Designing an antibody Fv against the mRNA interferase HigB

The target was HigB from Acidithiobacillus, the RNA-cleaving toxin of a toxin-antitoxin pair. The site was largely helical, mixing exposed hydrophobic and charged side chains, and extended onto a neighbouring polar loop. All structures were computer models, and each mutation's effect on binding was predicted from those modelled interfaces rather than measured.

Target sequence: MRVIAVSMLRDFWKLHPSAELPLRAWYGEVVNATWTQPADIKAQYPSAGVLKNRRVVFNIKGNDYRLIVAVSYKLQIIYVKFAGTHKDYDAVDADTVDIS

Starting Fv: VH: EVQLVQSGAEVKKPGESLKISCKGSGYTSTVFFIGWVRQMPGKGLEWMGIIIAVDGYKRYSPSFQGQVTISADKSITTAYLQWSSLKASDTAMYYCARVSTRGGVILMYWGQGTLVTVSS VL: DIVMTQTPLSSPVTLGQPASISCRSSQSLVGSNGTSYLSWLQQRPGQPPRLLIYKASTRASGVPDRFSGSGAGTDFTLKISRVEAEDVGVYYCMQGLDGHITFGGGTKVEIK

Folding the sequences together gives this model.
């Protein structure tokens, strides 16, 4: 699948250097993935949360960081909507947040 | 299930070049993420660096930057460690390990090691 | 660099008795969620290292429950509740906080 926009991941790990390797590994998994439904994501990422509005939340570096994406299964595109600490995530509406 | 198979032992002279390999198999993940670890005879473990094969991203430990080259061939799921000019102090066992980042940086699976002996 | 200090350097133990290995880091290994990013490795004689414990206390798959990890922040302990002959080898702590990995000096466990 394609990731839009990778620059949000880079901007996040500039502020949080410990996120760089986990996010690069996540990106590598996603660009090689062909997920067609939420169950495919849960099979590969059991700790991922399936949200409303075609969104998924991933745990990055254990529970240190949260990554929220919107998924177009038809287009095979993942849209980055939010990256933050565990505390940042608790303060947003995961179904609607968009910091892109 | 996951296996890392390293190239065989090497006996070299100072000044010679060398490239050793680490081939992965049995992956359920499509990401080939490999770290390299040196163990000098009778000594402990030393971190050398990492490579992510999908994009060729690599990071060296400061002690090894400029001393070795880490590379990968994603088409055959193989990582490499290379010297342009070996020194006697390069005599060691070299391990590759599969890196996971889901619980911090973890060295989940290890290759069998490649013994490199550099002597005059 | 985060310095990892292990004690003791050598731990001779009687079969069936417990062993305890300490690791101290020069800096906190706590991530933003309170998890300590410390691993324990076992290296049996003539073998590659093997992952035993990660995240300070989580056993890796296939590791017997006689191995347990504890501690947080800068002070960590690996315990073997009843040492078996196959437990002979060198044990290393390793920090994986942010990808700049460092290892402890190792602790040799041997049967006396």

Binder residues carry the prefix H: (heavy chain) or L: (light chain), and residues without a prefix belong to HigB. Numbering is sequential along each chain rather than following an antibody scheme.

Trial 1. L:p.Gly99Leu was predicted to be severely harmful relative to the starting design. The glycine, in CDR-L3, had only grazed Leu21, and with leucine there the Fv could not be reliably placed on HigB. A bulky hydrophobic side chain may have fitted this spot poorly, despite the nearby target leucine.

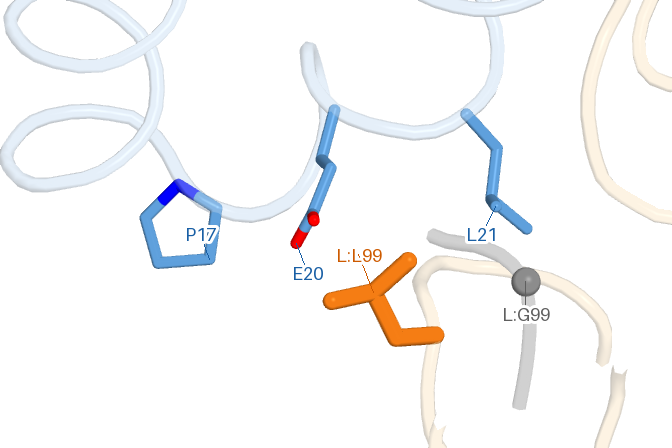
L:p.Gly99Leu is shown near Pro17, Glu20 and Leu21, with the old residue gray, the new side chain orange and the target residues blue. Each close-up shows one of several predicted models, with close polar atoms joined by dashes; the text follows the consensus of the predictions, so the two can differ.

Trial 2. The pair H:p.Val31Ile/H:p.Val105Ala was also predicted to be very harmful. H:Val31 in CDR-H1 had rested against Gly28 and Glu29, while H:Val105 in CDR-H3 had brushed Leu21. The variant had no dependable binding geometry. A helical glycine lets a partner approach closely, so isoleucine may have been too large, but the two mutations were not tested separately.

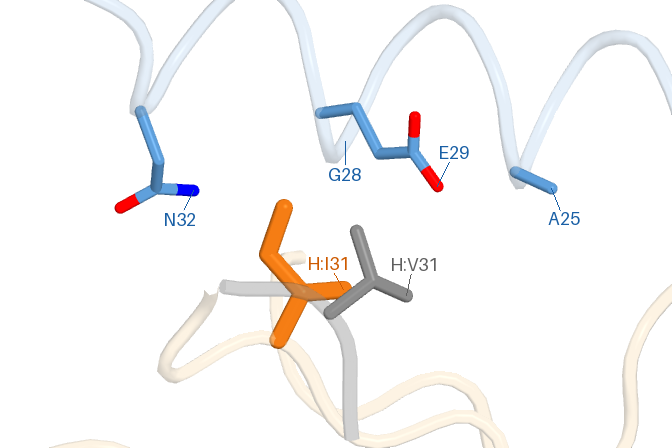
H:p.Val31Ile is shown with Ala25, Gly28, Glu29 and Asn32.

Trial 3. In CDR-H3, H:p.Arg102Gly was predicted to be harmful. The arginine had hydrogen-bonded to the Gln44 backbone, leaned on Tyr45 and made a backbone-to-backbone hydrogen bond with Gly62. The glycine variant's placement was uncertain. Removing the whole side chain may have left the loop too flexible.

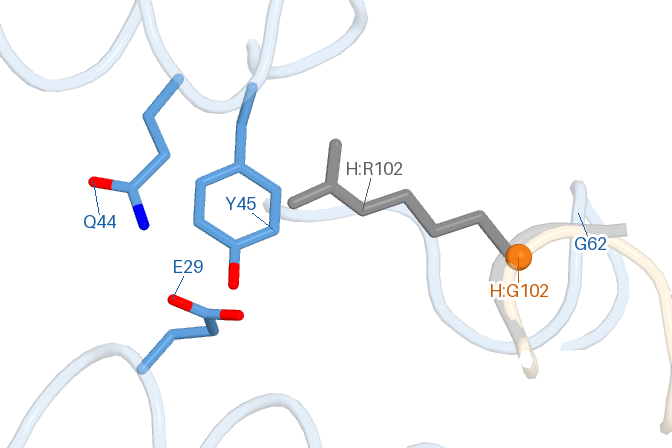
H:p.Arg102Gly appears alongside Glu29, Gln44, Tyr45 and Gly62.

Trial 4. H:p.Ile52Glu/H:p.Val54Gly, both in CDR-H2, was predicted to be strongly harmful. H:Ile52 had lain against Arg24 and H:Val54 against Gly28, and no trustworthy complex emerged without them. Glutamate might look like a natural partner for arginine, but lost nonpolar packing at either position plausibly outweighed any attraction.

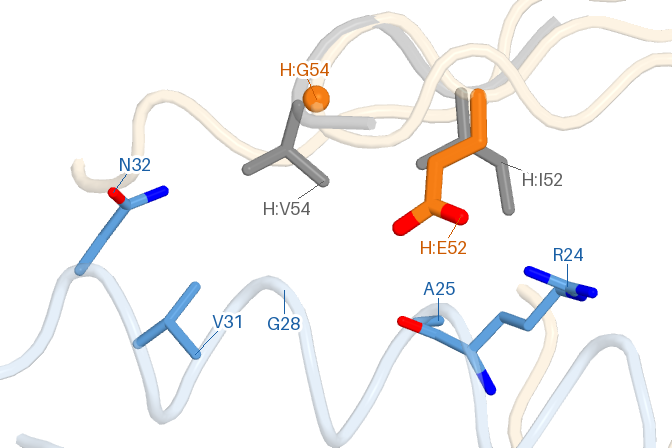
H:p.Ile52Glu/H:p.Val54Gly is overlaid on the earlier design's pose, near Arg24, Ala25, Gly28, Val31 and Asn32.

Trial 5. H:p.Thr30Arg was predicted to be harmless, with no real gain, and was not kept. This CDR-H1 threonine had both touched and hydrogen-bonded to Asn32. Arginine preserved the packing alone, suggesting that the hydrogen bond contributed little.

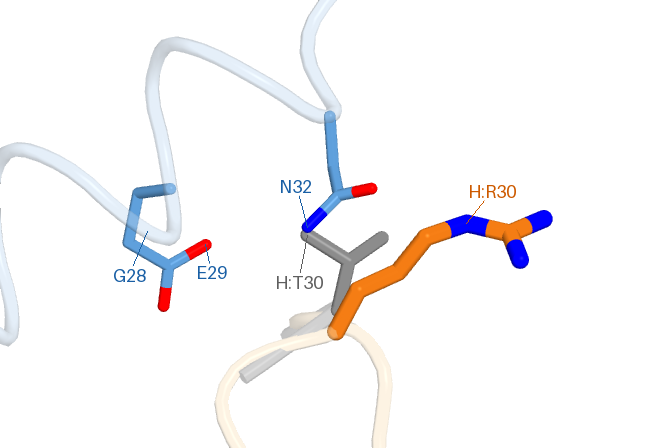
H:p.Thr30Arg is drawn beside Gly28, Glu29 and Asn32.

Trial 6. The CDR-H1 combination H:p.Ser29Arg/H:p.Val31Tyr was predicted to be severely harmful. H:Ser29 had hydrogen-bonded to Glu29, and H:Val31 had covered Gly28 and Glu29. The new contacts could not be read with confidence. As in trial 2, crowding at H:31 was a possible cause, but the accompanying mutation could equally have been responsible.

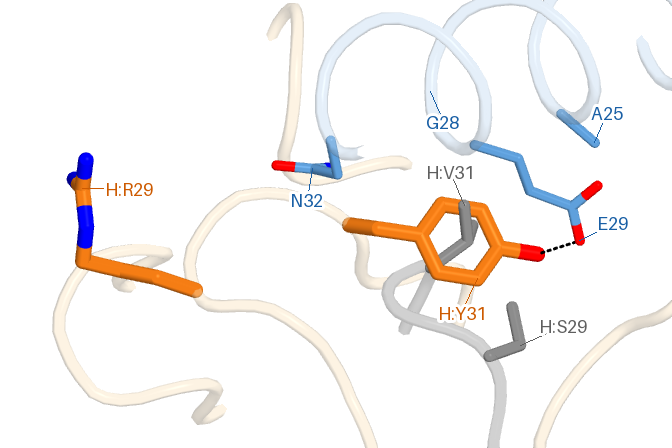
H:p.Ser29Arg/H:p.Val31Tyr is shown with Ala25, Gly28, Glu29 and Asn32.

Trial 7. H:p.Arg102His was predicted to be harmless, roughly matching the starting design, which stayed in place. Histidine only skimmed Tyr45 and Gly62 and lacked the arginine's hydrogen bonds. Read alongside trial 3, this suggested that having a side chain here mattered more than those particular bonds.

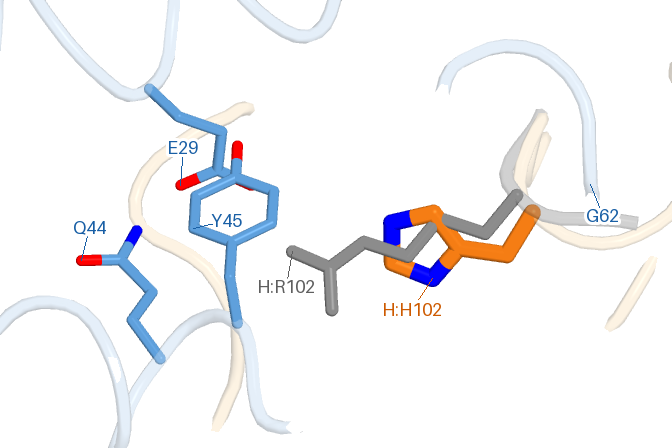
H:p.Arg102His is drawn with Glu29, Gln44, Tyr45 and Gly62.

Trial 8. In CDR-H2, H:p.Tyr57Gln was predicted to be very harmful. The tyrosine had packed against Leu21 and Arg24, and the variant settled into no convincing orientation. A narrow, polar glutamine was probably a poor substitute for a ring that could cover both a leucine and the flank of an arginine.

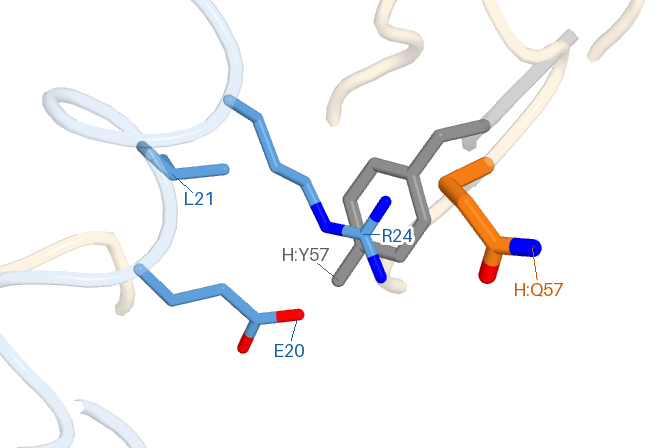
H:p.Tyr57Gln appears next to Glu20, Leu21 and Arg24.

Trial 9. H:p.Thr101Ile was predicted to be severely harmful. This CDR-H3 threonine had sat against Leu21 and Pro22. Although isoleucine would seem to suit such a nonpolar patch, it gave no reliable model of the complex. The space may have been too tight for the larger side chain.

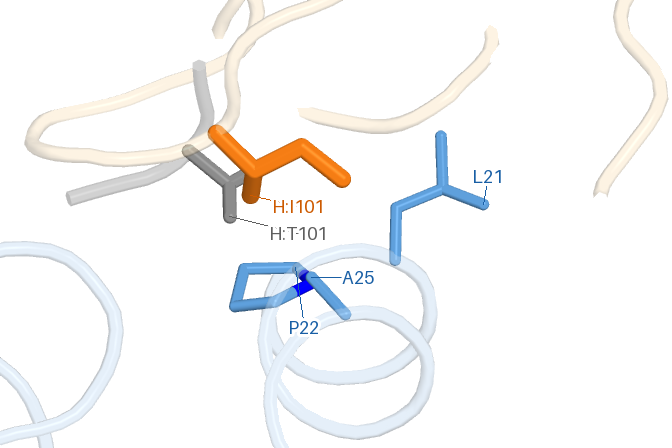
H:p.Thr101Ile is shown near Leu21, Pro22 and Ala25.

Trial 10. L:p.Asn33Ser, in CDR-L1, was predicted to be helpful, and the variant became the best design so far. Serine retained the asparagine's packing against Asn63 and Asp64 and its backbone hydrogen bond to Asp64, while adding a side-chain hydrogen bond to that aspartate. A short hydroxyl donor suits a nearby carboxylate, which likely explained the gain.

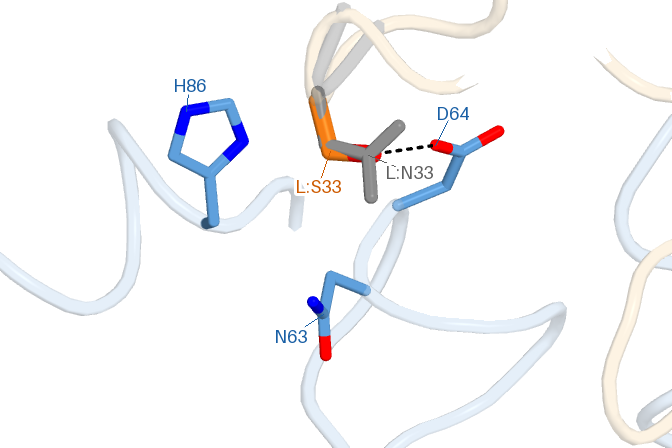
L:p.Asn33Ser is drawn with Asn63, Asp64 and His86.

Trial 11. H:p.Tyr57Gln, repeated with L:Ser33 present, was predicted to be harmful and was dropped. Glutamine still reached Arg24 but not Leu21. H:Ile50 also lost its contact with Leu21, and H:Arg59 came close to the similarly charged Arg24. The ring therefore seemed to help organize its CDR-H2 neighbours as well as supplying contacts itself.

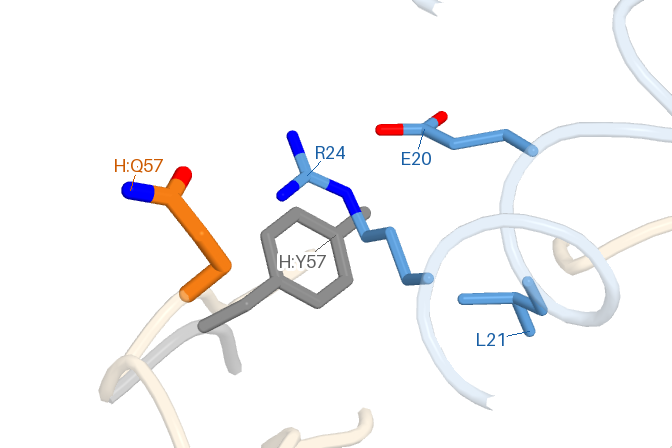
H:p.Tyr57Gln is shown with Glu20, Leu21 and Arg24.

Trial 12. Together, H:p.Arg59Tyr/L:p.Ser33Tyr were predicted to be harmless but no better, so neither was kept. In CDR-H2, H:Arg59 had formed a salt bridge with Glu20 and touched Leu21, whereas tyrosine made no consistent contact. L:Tyr33 kept the Asn63 packing and the backbone bond to Asp64, but exchanged serine's other Asp64 contacts for packing against His86. Either both changes were tolerated, or one offset the other.

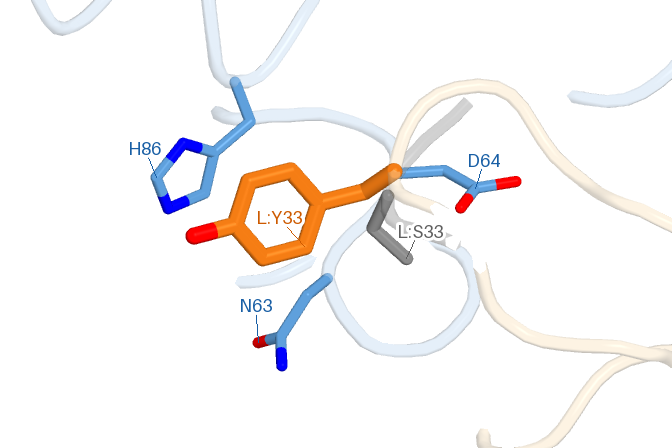
L:p.Ser33Tyr appears beside Asn63, Asp64 and His86.

Trial 13. In CDR-L1, L:p.Ser32Glu was predicted to be helpful and was carried forward. The residue's backbone still hydrogen-bonded to Asp64. Serine's side-chain bond to the Asp64 backbone disappeared, but glutamate packed along Asp64, Tyr65 and Thr85. Its longer reach apparently outweighed the cost of placing an acid near an aspartate.

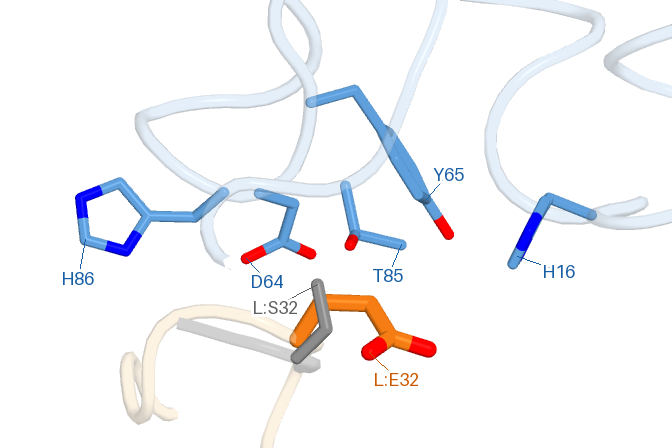
L:p.Ser32Glu is shown among His16, Asp64, Tyr65, Thr85 and His86.

Trial 14. H:p.Lys58Thr/H:p.Met108Asp was predicted to be helpful, and both mutations joined the best design so far. Neither position, in CDR-H2 and CDR-H3 respectively, had a persistent contact with HigB before or after. Elsewhere, H:Tyr57 gained a hydrogen bond to Glu20, and H:Thr101 lost its packing against Leu21. These contacts did not clearly explain the gain, and neither mutation could be credited alone.

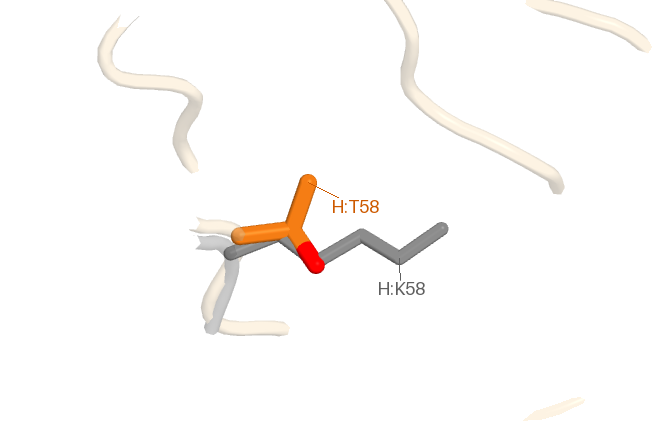
H:p.Lys58Thr is shown with no target residue close enough to draw.

Trial 15. H:p.Thr30Ser was predicted to be neutral and was left out. By this stage the threonine had only marginal contact with Glu29 and Asn32. Serine packed against Asn32, and H:Arg102 regained contact with Tyr45. In agreement with trial 5, H:30 looked like a permissive position.

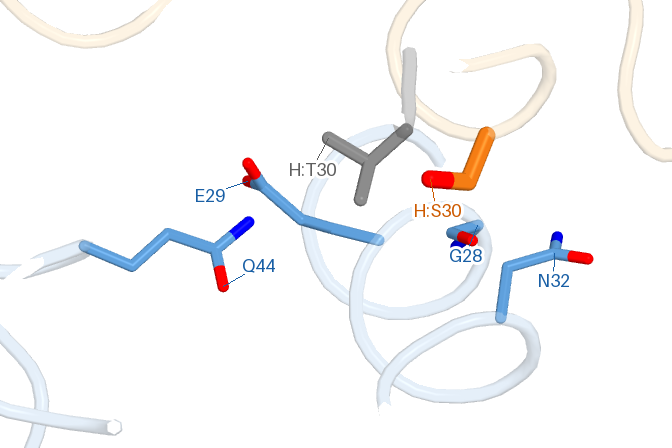
H:p.Thr30Ser is drawn near Gly28, Glu29, Asn32 and Gln44.

Trial 16. L:p.Gly99Asn was predicted to be harmless, without enough change to displace the best design so far. Where glycine had just brushed Leu21, asparagine packed against it and hydrogen-bonded to the Pro17 backbone. H:Arg102 picked up Tyr45, and the L:Glu32 backbone bonded to His86. However, H:Tyr57 and H:Arg59 both lost Leu21, and L:Asp98 lost Ser18, so the gains and losses may have cancelled. Since asparagine was tolerated, leucine's problem in trial 1 was probably its shape or lack of polarity rather than a strict need for glycine.

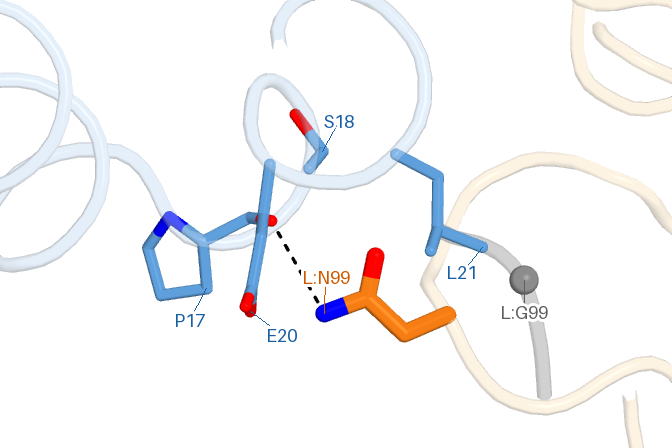
L:p.Gly99Asn appears with Pro17, Ser18, Glu20 and Leu21.

Trial 17. The CDR-H3 mutation H:p.Gly103Glu was predicted to be helpful and was retained. Glycine had made no lasting contact, and glutamate only grazed Gly62. Around it, H:Thr101 recovered Leu21 and H:Arg102 recovered Tyr45. The L:Glu32 backbone also gained a hydrogen bond to His86, while H:Tyr57 lost Leu21. The benefit was probably indirect, perhaps because replacing glycine steadied the loop.

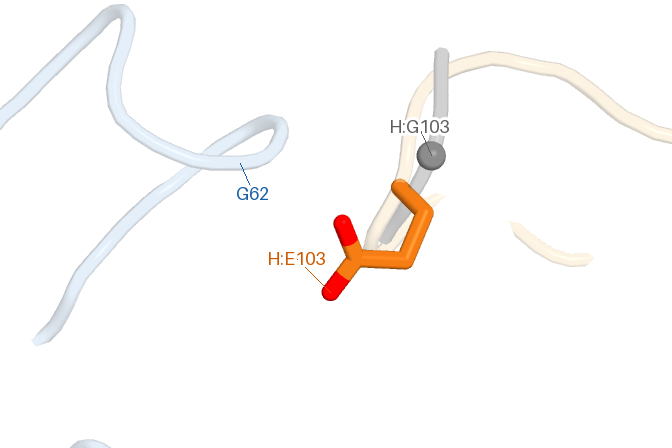
H:p.Gly103Glu is shown beside Gly62.

Trial 18. H:p.Ile52Asp was predicted to be harmful and was not adopted. Isoleucine had packed against Arg24, whereas aspartate hardly reached it and formed no salt bridge. H:Phe33 gained contact with Arg24, and H:Arg59 lost Leu21. As with the glutamate in trial 4, an acid seemed a poor exchange for nonpolar packing, possibly because H:Asp55 already paired with this arginine.

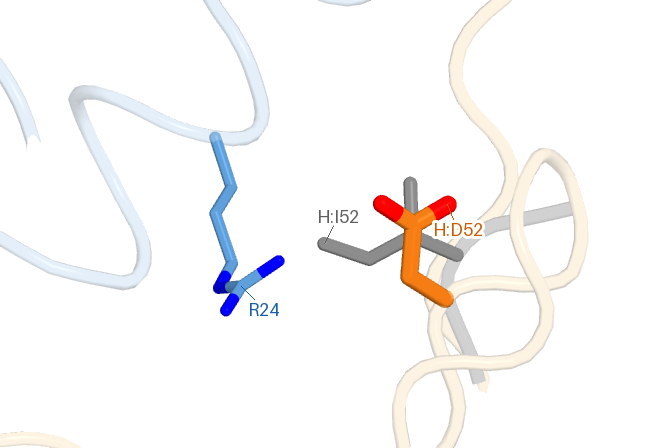
H:p.Ile52Asp is drawn next to Arg24.

The best design overall came from trial 17 and carried H:p.Lys58Thr/H:p.Gly103Glu/H:p.Met108Asp/L:p.Ser32Glu/L:p.Asn33Ser. It was predicted to be far better than the start, and its interface was modelled with confidence.

Final Fv: VH: EVQLVQSGAEVKKPGESLKISCKGSGYTSTVFFIGWVRQMPGKGLEWMGIIIAVDGYTRYSPSFQGQVTISADKSITTAYLQWSSLKASDTAMYYCARVSTREGVILDYWGQGTLVTVSS VL: DIVMTQTPLSSPVTLGQPASISCRSSQSLVGESGTSYLSWLQQRPGQPPRLLIYKASTRASGVPDRFSGSGAGTDFTLKISRVEAEDVGVYYCMQGLDGHITFGGGTKVEIK

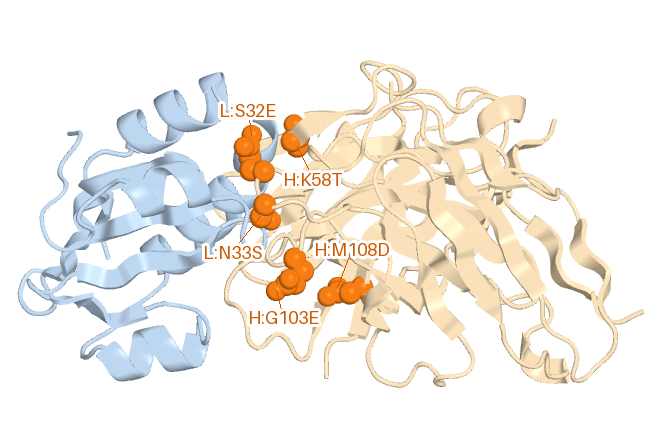
The whole final complex is shown with HigB pale blue, the Fv pale orange and the side chains that differ from the start as orange spheres.

On the helix, the predictions favored closely fitted nonpolar packing bordered by complementary charges. H:Phe33, H:Ile50 and H:Thr101 surrounded Leu21, while the compact H:Val31 and H:Val54 covered Gly28. Arg24 was best served by hydrophobic H:Ile52 and aromatic H:Tyr57, with H:Asp55 supplying the opposite charge. H:Tyr57 and H:Arg59 also engaged Glu20, although the arginine was replaceable in one double mutant. H:Arg102 reached Glu29, Gln44, Tyr45 and Gly62 in the final model, but histidine had done about as well in the starting background.

On the polar loop, the predictions favored hydrogen bonding from the light chain, with L:Tyr37 and the L:Leu97 backbone holding Lys61, a small hydroxyl at L:33 meeting Asp64, and a longer glutamate at L:32 extending to Tyr65 and Thr85. Away from the main contacts, they preferred H:Glu103 and the H:Thr58/H:Asp108 pair. They argued against leucine at L:99, isoleucine at H:101, glycine at H:102, glutamine at H:57 and an acid at H:52. Larger residues at H:31 also looked risky, though that evidence came only from double mutants.